# A nanobody against an SCP2 domain from Hyphomicrobium

The target is an SCP2 domain-containing protein from an unclassified Hyphomicrobium, and the sequence used may be just one domain of it.

Target sequence: MIGLFERLPALVEANADLVKRGRFLSTDFALVVGATPLLVRVEAGRVTSVARGPFLLRPWTFSITAAPETWLKLLKPVPDPGTHDLMALSKVGLARIEGNLQPFMANLQVIKDIVTAPRALM

Starting nanobody: QVQLVESGGGLVQPGGSLRLSCAASGFTFSINTMSWVRQAPGEGFEWVSSINDGGRINDGDSAKGRFTTSRDDAKNTLYLQMSNLQPEDTGVYYCATSYYLSPGNYRLSWGQGTQVTVSS

Modelled complex:
Amino acid sequence: MIGLFERLPALVEANADLVKRGRFLSTDFALVVGATPLLVRVEAGRVTSVARGPFLLRPWTFSITAAPETWLKLLKPVPDPGTHDLMALSKVGLARIEGNLQPFMANLQVIKDIVTAPRALM
Amino acid sequence: QVQLVESGGGLVQPGGSLRLSCAASGFTFSINTMSWVRQAPGEGFEWVSSINDGGRINDGDSAKGRFTTSRDDAKNTLYLQMSNLQPEDTGVYYCATSYYLSPGNYRLSWGQGTQVTVSS
């Protein structure tokens, strides 16, 4: 699971449409797999790094937290209804979205596509 | 306990109008950003708009020019006035709040949704 997210720089770079759609997004956010935070750095729509925690000062703008099994369900190549969409997971309480949520809400589809990019490796 | 209850959905013809309401309780409504989010059949969720505690509105692309978001802090109610509705506006409309936890730290919470159907 964590290794899949560590591939995000290459996976997003290979998707030229996603990079173009996300070109106005620059943010740091955490993908939290169980108790392990992964700091994802986005610069102008490109994922420039993914760093595995722990982190002393929580150096991210917002976080998305879910159990490892929830992340696995989301990342299935053909995910089941109800676990196919990050916002659907948030609605039922399987994912927690916290922090400064303005960049998340304003870039919702781009962020969803970044997070689900590892489906290509499943 | 945060509660958000949407209402005002229904069936309308193309070009029609609806006003959605979201009754909020269990938190201090007046200090929280409120949002509308929708889900078309078979699709993911789409952000429609947000309105902050000072009344500043941020619209998503689908809302610009047709939808007006407002809030009444005395009634703990969020509104969405929709006009010139088209079939692609069909979906479930959810009220969501960025619930305050601490300075600069909010959590996303959801209502149950109200159905909007636009068809001739």
């Amino acid at each position: 699971m964590i290794g899949l997210f560590e591939r995000l720089p290459a996976l997003v770079e290979a998707n030229a449409d996603l990079v173009k759609r996300g070109r106005f997004l620059s943010t740091d956010f955490a993908l939290v797999v169980g108790a392990t935070p992964l700091l994802v750095r986005v610069e102008a729509g490109r994922v420039t790094s993914v760093a595995r925690g722990p982190f002393l000062l929580r150096p991210w703008t917002f976080s998305i937290t879910a159990a490892p099994e929830t992340w696995l369900k989301l990342l299935k190549p053909v995910p089941d209804p109800g676990t196919h969409d990050l916002m659907a997971l948030s609605k039922v309480g399987l994912a927690r979205i916290e922090g400064n949520l303005q960049p998340f809400m304003a870039n919702l589809q781009v962020i969803k596509d970044i997070v689900t990019a590892p489906r290509a490796l499943m | 306990q945060v509660q958000l209850v949407e209402s005002g959905g229904g069936l309308v013809q193309p070009g029609g109008s609806l006003r959605l309401s979201c009754a909020a309780s269990g938190f201090t409504f007046s200090i929280n950003t409120m949002s509308w989010v929708r889900q078309a059949p078979g699709e993911g969720f789409e952000w429609v708009s947000s309105i902050n505690d000072g009344g500043r509105i941020n619209d998503g692309d689908s809302a610009k020019g047709r939808f007006t978001t407002s809030r009444d802090d005395a009634k703990n109610t969020l509104y969405l006035q929709m006009s010139n509705l088209q079939p692609e506006d069909t979906g479930v409309y959810y009220c969501a709040t960025s619930y305050y936890l601490s300075p600069g730290n909010y959590r996303l919470s959801w209502g149950q949704g109200t159905q909007v159907t636009v068809s001739s």

Numbering runs sequentially along each chain, without an antibody numbering scheme. All structures and outcomes here are computed, and none has been confirmed by experiment.

The target's site combines a strand (Arg96, Ile97, Glu98), the loop after it (Gly99, Asn100) and helical residues including Met87, Lys91, Leu101, Gln102 and Met105. The starting nanobody lays CDR3 along the strand, while its framework residues Phe45, Trp47, Tyr94 and Trp110 meet the helices.

Substitutions are always in the nanobody. Each mutant is made from, and compared with, the best design so far, called the reference.

## CDR3 and CDR1 across the strand and helices

The first mutant has valine in place of Tyr106 and asparagine in place of Leu108. Tyr106 makes a backbone hydrogen bond with the target's Gly99 and touches its Leu101, while Leu108 pairs backbones with the target's Ile97 and rests against that residue and Met87. The predicted grip loosens greatly, and no reliable binding arrangement emerges. Polar asparagine may suit these greasy neighbors poorly, but either substitution could be responsible.

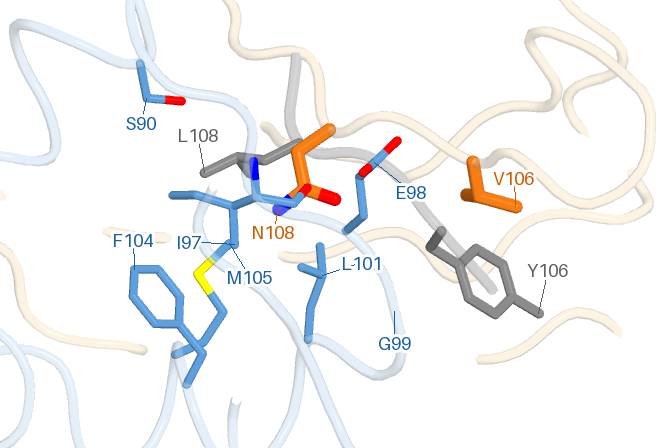
Valine in place of Tyr106 and asparagine in place of Leu108 near the target's Ile97, Gly99 and Leu101, with old side chains gray, new ones orange and target residues blue. Each close-up shows one of several predicted models, with close polar atoms joined by dashes; a bond that most other predictions lack is treated as absent in the text.

Next come threonine in place of Ser35 and alanine in place of Gly104. Ser35 only grazes the target's Met105, as Gly104 does its Gly99 and Asn100. The prediction flags a possible affinity loss. The mutant cannot be placed with confidence, and such faint original contacts do not explain why.

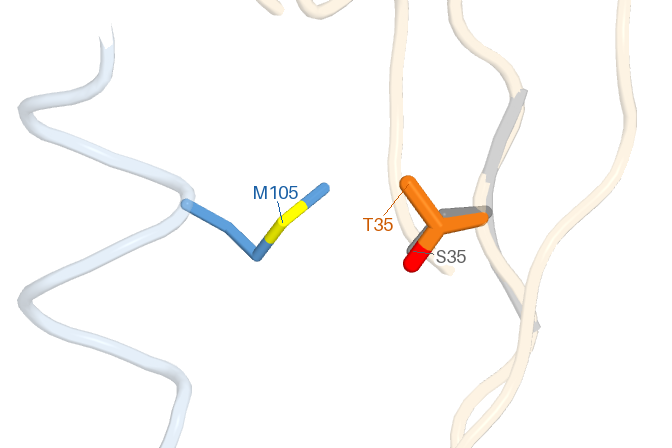
Threonine in place of Ser35 beside the target's Met105, with the mutant laid onto the earlier design's pose.

Another mutant puts phenylalanine in place of Ser35, at the fringe of the target's Met105, and valine in place of Ile57, which has no lasting target contact. The pair is predicted to be favorable for binding and becomes the reference. Phe35 now lies against Met105, while Val57 stays clear of the target. Aromatic rings sit well on methionine, making Phe35 the likelier contributor, though it is not tested alone.

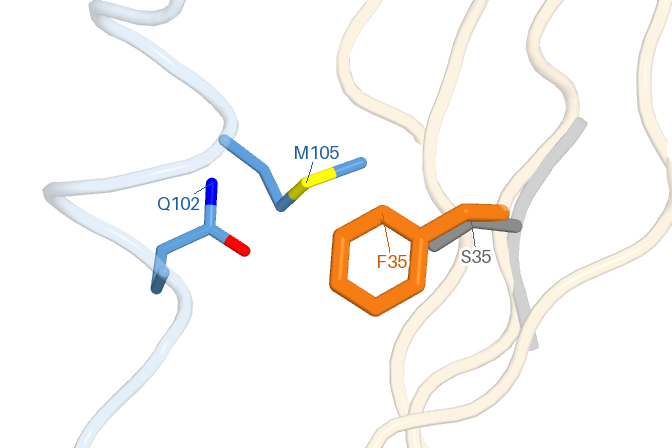
Phenylalanine in place of Ser35, with the target's Gln102 and Met105.

Glutamate in place of Phe35 is then paired with methionine in place of Leu108, altering the residues that cover the target's Met105, Met87 and Ile97. Predicted binding is far inferior to the reference, with no dependable placement. A charge against methionine is plausibly costly, although the change at 108 may also matter.

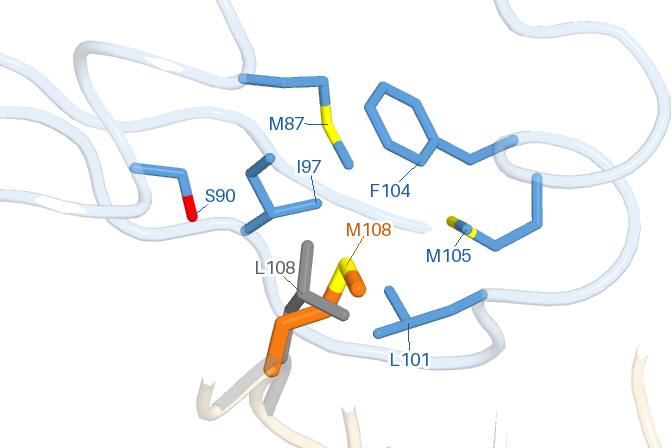
Methionine in place of Leu108, among the target's Met87, Ile97, Leu101 and Met105.

## CDR3 along the target's strand

Tryptophan in place of Tyr106 changes a residue whose contact in this reference is its backbone hydrogen bond with the target's Gly99. The modelled grip loosens. Trp106 keeps that bond and adds nothing with its larger ring, so the contacts leave the decline unexplained.

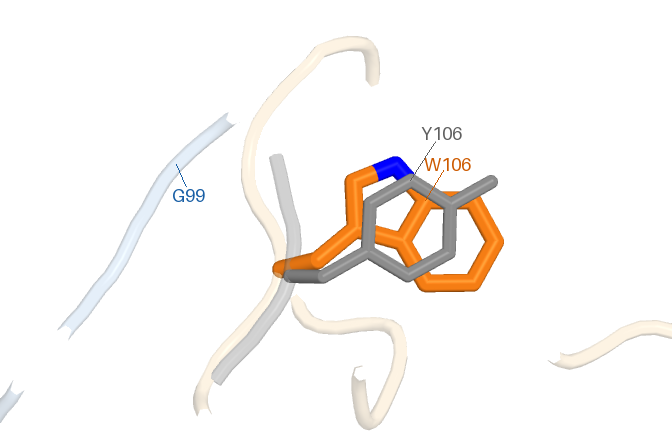
Tryptophan in place of Tyr106, next to the target's Gly99.

Lysine in place of Arg107 alters a side chain that forms a salt bridge with the target's Glu98 but also lies near its positively charged Arg96. The prediction points to a possible loss of affinity. Lys107 still touches Glu98 without the salt bridge, and the nanobody's Phe45 loses contact with the target's Lys91. Keeping the charge while losing its pairing may be a poor trade.

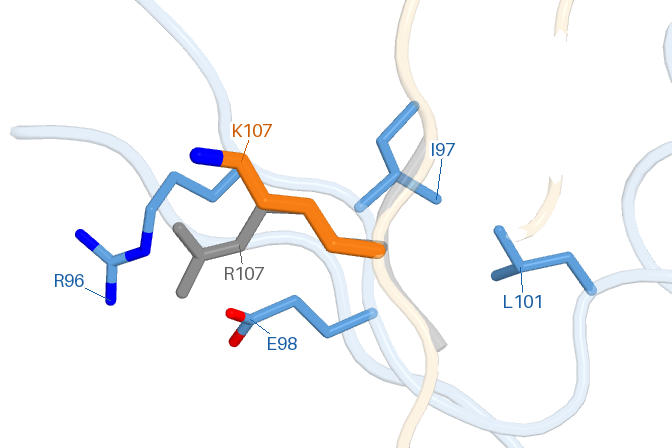
Lysine in place of Arg107, facing the target's Arg96, Ile97 and Glu98.

Proline in place of Arg107 removes both the salt bridge to the target's Glu98 and the like charge near its Arg96. It is computed to be favorable for binding and is carried forward. Pro107 merely brushes the target's Ile97 and Glu98, but other contacts shift. The nanobody's Phe35 reaches the target's Gln102, Ser98 takes over from Asn105 in bonding to the target's Gly99 backbone, and the Gly104 backbone bonds to the target's Arg58. Proline may reshape CDR3 helpfully while relieving repulsion, so the salt bridge appears dispensable.

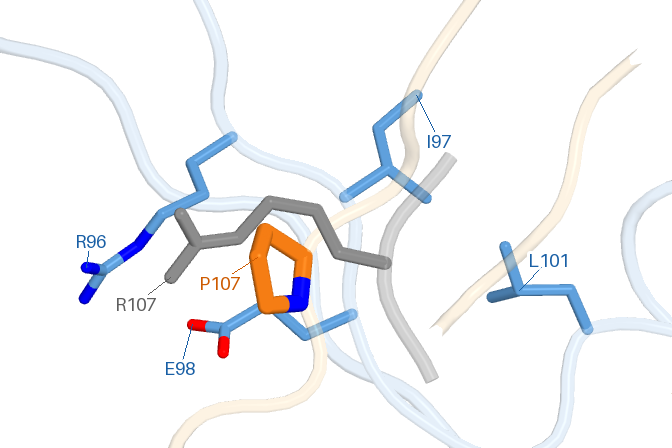
Proline in place of Arg107, along the target's Arg96, Ile97 and Glu98.

The next mutant has aspartate in place of Ser98 and glutamate in place of Leu108. Ser98 bonds to the target's Gly99 backbone and touches its Leu101, while Leu108 now nestles among the target's Ile97, Leu101 and Met105. Binding is expected to be far inferior to the reference, and the complex is uncertain. Both carboxylates would face nonpolar surface, and aspartate cannot normally donate a hydrogen bond as serine can.

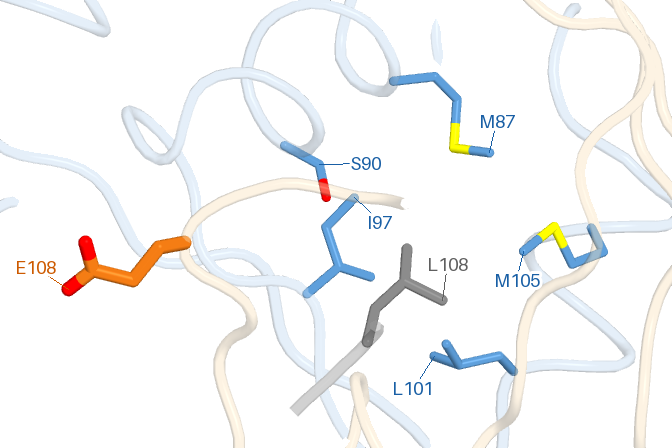
Glutamate in place of Leu108 near the target's Ile97, Leu101 and Met105, with the mutant laid onto the earlier design's pose.

Threonine in place of Tyr106 accompanies valine in place of Leu108. The old residues hydrogen-bond through their backbones to the target's Ile97, Glu98 and Gly99, and the leucine also fills the nonpolar patch alongside. The predicted grip loosens sharply, leaving no trustworthy arrangement. Shorter valine may fall short of that patch, but threonine's part cannot be separated.

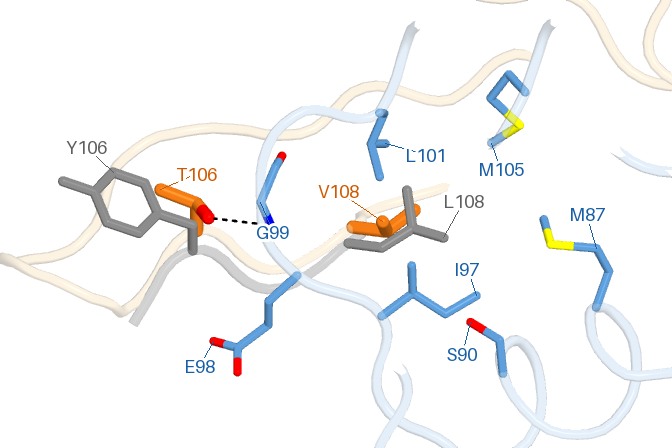
Threonine in place of Tyr106 and valine in place of Leu108, near the target's Ile97, Glu98, Gly99 and Leu101.

## The nonpolar patch and the strand beside it

Aspartate in place of Phe35 comes with serine in place of Tyr106. Phe35 spans the target's Leu101, Gln102 and Met105, and the Tyr106 backbone bonds to its Glu98 and Gly99. The prediction flags a possible large affinity loss. Asp35 retains only Met105, Ser106 retains only the Gly99 bond, and the nanobody's Ser50 loses its hydrogen bond to the target's Gln102. New contacts from the nanobody's Phe45 and Leu108 apparently cannot compensate. Trading a broad ring for a small charged group is a likely part of the cost.

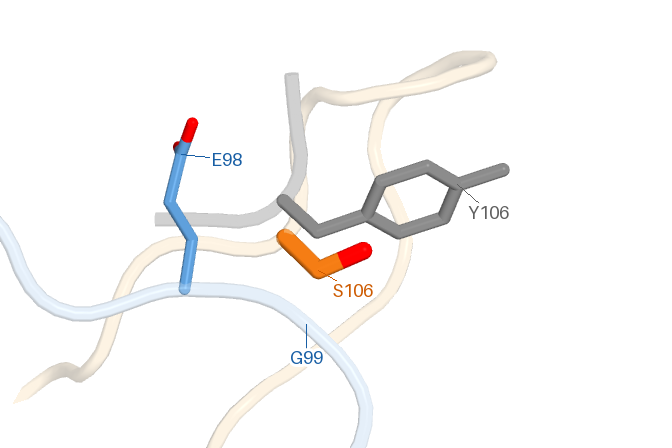
Serine in place of Tyr106, beside the target's Glu98 and Gly99.

Tryptophan in place of Phe35 and phenylalanine in place of Leu108 enlarge two side chains that both touch the target's Leu101 and Met105. The combination is predicted to be highly unfavorable for binding, and no convincing complex forms. Both remain hydrophobic, so crowding on the shared patch is a reasonable guess.

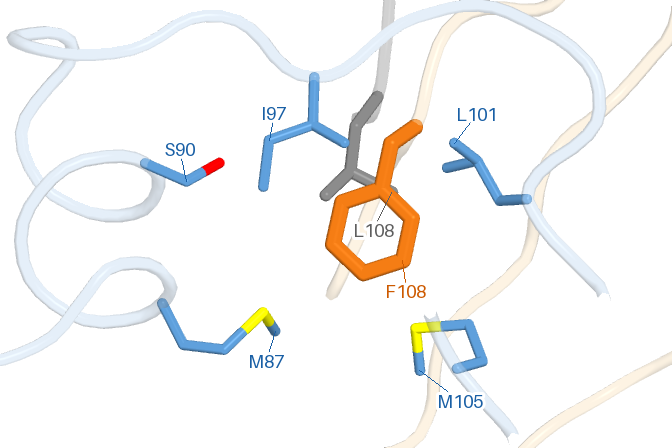
Phenylalanine in place of Leu108, among the target's Met87, Ile97, Leu101 and Met105.

Arginine in place of Tyr100, which has no lasting target contact, is combined with asparagine in place of Tyr106, whose backbone bonds to the target's Glu98 and Gly99. Predicted binding is superior to the reference, so both are kept. Arg100 stays off the target, and Asn106 hydrogen-bonds to the same residues as before. Nearby, Pro107 settles against the target's Arg96, Leu108 regains its Met87, and the Phe45 backbone bonds to its Lys112. The gain may reflect better overall seating, and neither substitution can claim it alone.

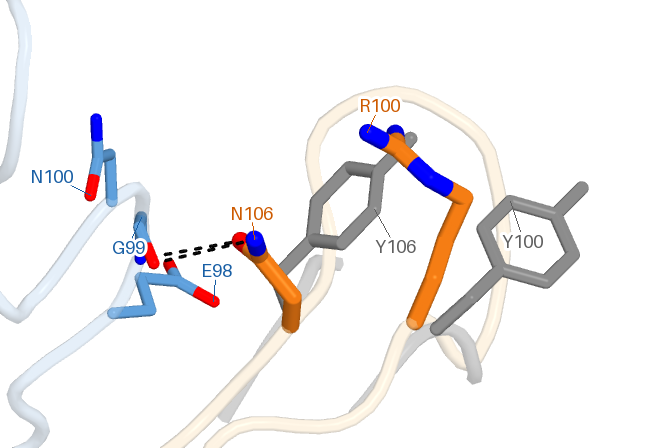
Arginine in place of Tyr100 and asparagine in place of Tyr106, with the target's Glu98, Gly99 and Asn100.

Glutamate in place of Pro107 changes the residue resting on the target's Arg96. The computed grip loosens greatly. Glu107 touches Arg96 but also comes close to the target's like-charged Glu98. The backbone bonds from the nanobody's Phe45 to Lys112 and Asn106 to Glu98 disappear, although its Val37 and Asn105 gain contacts. This long acidic side chain probably reaches far enough to be repelled by Glu98.

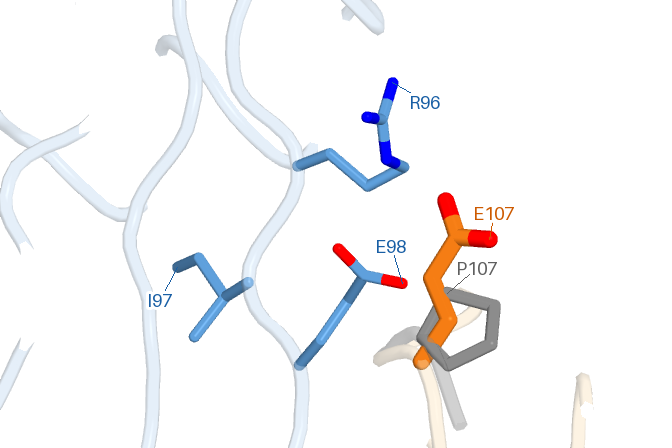
Glutamate in place of Pro107, facing the target's Arg96, Ile97 and Glu98.

Serine in place of Phe35 is next tried with histidine in place of Asn106. Phe35 covers the target's Leu101, Gln102 and Met105, while Asn106 bonds to its Glu98 and Gly99. A possible large affinity loss is predicted, and the placement becomes unreliable. Returning to serine presumably uncovers the patch, though histidine may contribute too.

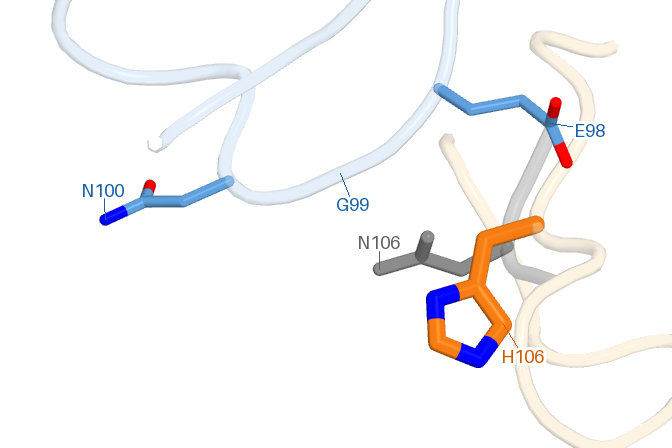
Histidine in place of Asn106, near the target's Glu98, Gly99 and Asn100.

## CDR2 near the target's Gln102

Histidine in place of Asn58 modifies a residue that only skims the target's Gln102. It is predicted to be about neutral for binding and is not kept. His58 makes fuller contact with Gln102, which by itself seems to count for little.

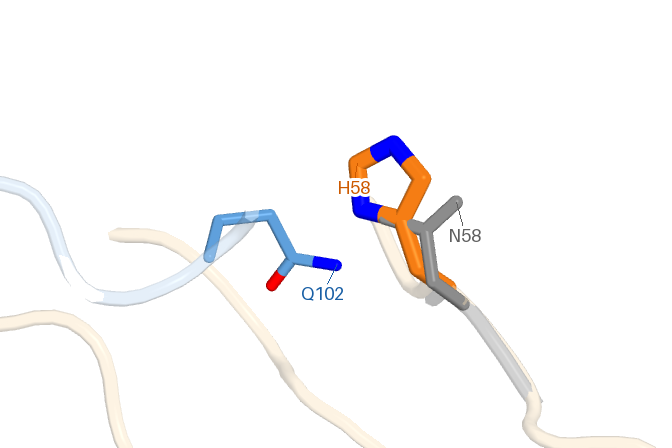
Histidine in place of Asn58, beside the target's Gln102.

Glutamine in place of Asn58, at that same light contact, comes with tyrosine in place of Pro103, which has no regular partner on the target. Modelled binding is superior, and this mutant becomes the reference. Gln58 leans on the target's Gln102 and Val37 reaches its Met87, while Tyr103 stays clear. Backbone bonds to the target from Phe45, Gly104 and Asn106 are lost. Since histidine also reaches Gln102 without benefit, the contacts do not readily explain this gain.

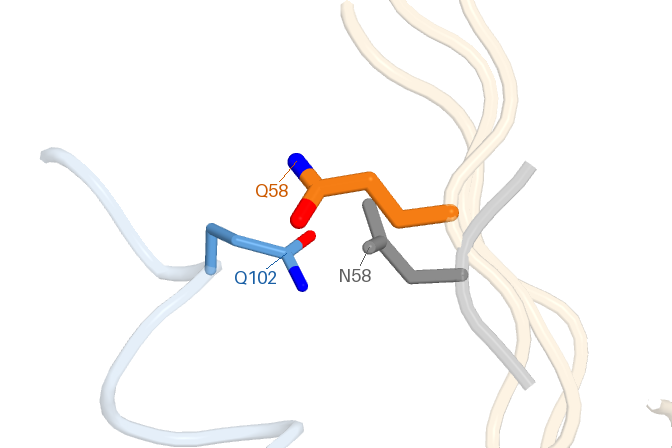
Glutamine in place of Asn58, beside the target's Gln102.

## CDR1 on the helix and CDR3 on the strand and loop

Proline in place of Phe35 removes the ring lying across the target's Leu101, Gln102 and Met105. The predicted grip loosens drastically, and no credible arrangement remains. Proline offers less surface and lacks a backbone NH, so it may disturb the nanobody's own structure as well as the contact.

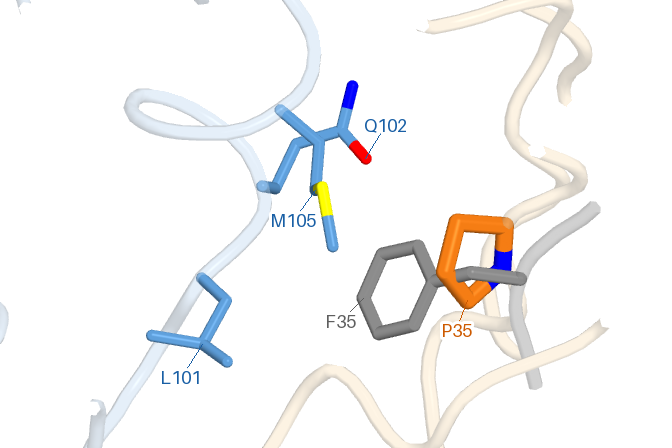
Proline in place of Phe35, with the target's Leu101, Gln102 and Met105.

Tryptophan in place of Asn105 is paired with aspartate in place of Pro107. Asn105 just brushes the target's Glu98, and Pro107 rests on its Arg96. The prediction flags a possible affinity gain, and both are kept. Trp105 spreads over the target's Glu98, Gly99 and Asn100, while Asp107 stays against Arg96 and hydrogen-bonds to the target's Ile97 backbone. The nanobody's Phe45 loses the target's Ala88. Being shorter than glutamate, aspartate may avoid repulsion from Glu98, but the new ring could equally account for the gain.

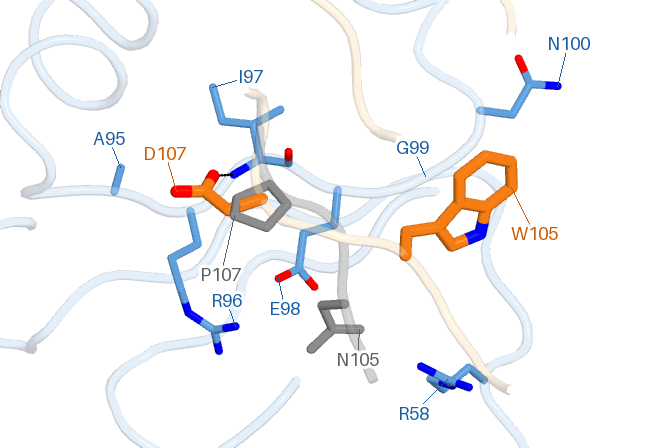
Tryptophan in place of Asn105 and aspartate in place of Pro107, along the target's Arg96, Ile97, Glu98, Gly99 and Asn100.

## The whole interface

That mutant is the best design overall, with a confidently modelled interface and far better predicted binding than the start. It carries Phe35, Val57, Gln58, Arg100, Tyr103, Trp105, Asn106 and Asp107.

Final nanobody: QVQLVESGGGLVQPGGSLRLSCAASGFTFSINTMFWVRQAPGEGFEWVSSINDGGRVQDGDSAKGRFTTSRDDAKNTLYLQMSNLQPEDTGVYYCATSYRLSYGWNDLSWGQGTQVTVSS

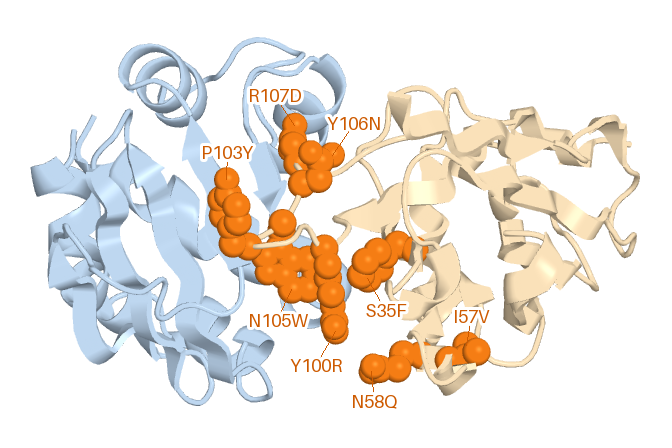
The final complex, with the target pale blue, the nanobody pale orange and side chains that differ from the start as orange spheres.

## What this target wants

The predictions favor well-fitted nonpolar cover for the target's Ile97, Leu101 and Met105, supplied by the nanobody's Phe35 and Leu108. Every tested replacement of either belongs to a much poorer mutant, whether charged, smaller or larger, although only proline at 35 is tested alone. Framework residues Val37, Phe45, Trp47, Tyr94 and Trp110 extend this cover across the helices, including the target's Met87 and Lys91, but are never varied.

Along the target's strand and loop, the favored design hydrogen-bonds to the backbone, with Asp107 and Leu108 engaging Ile97 and Ser98 engaging Gly99. Position 107 does best with a compact residue, either proline or aspartate alongside the broad ring of Trp105. Lysine and glutamate there, and tryptophan at 106, are best avoided. Polar Ser50 and Gln58 meet the target's Gln102, though added contact there alone brings no clear predicted benefit.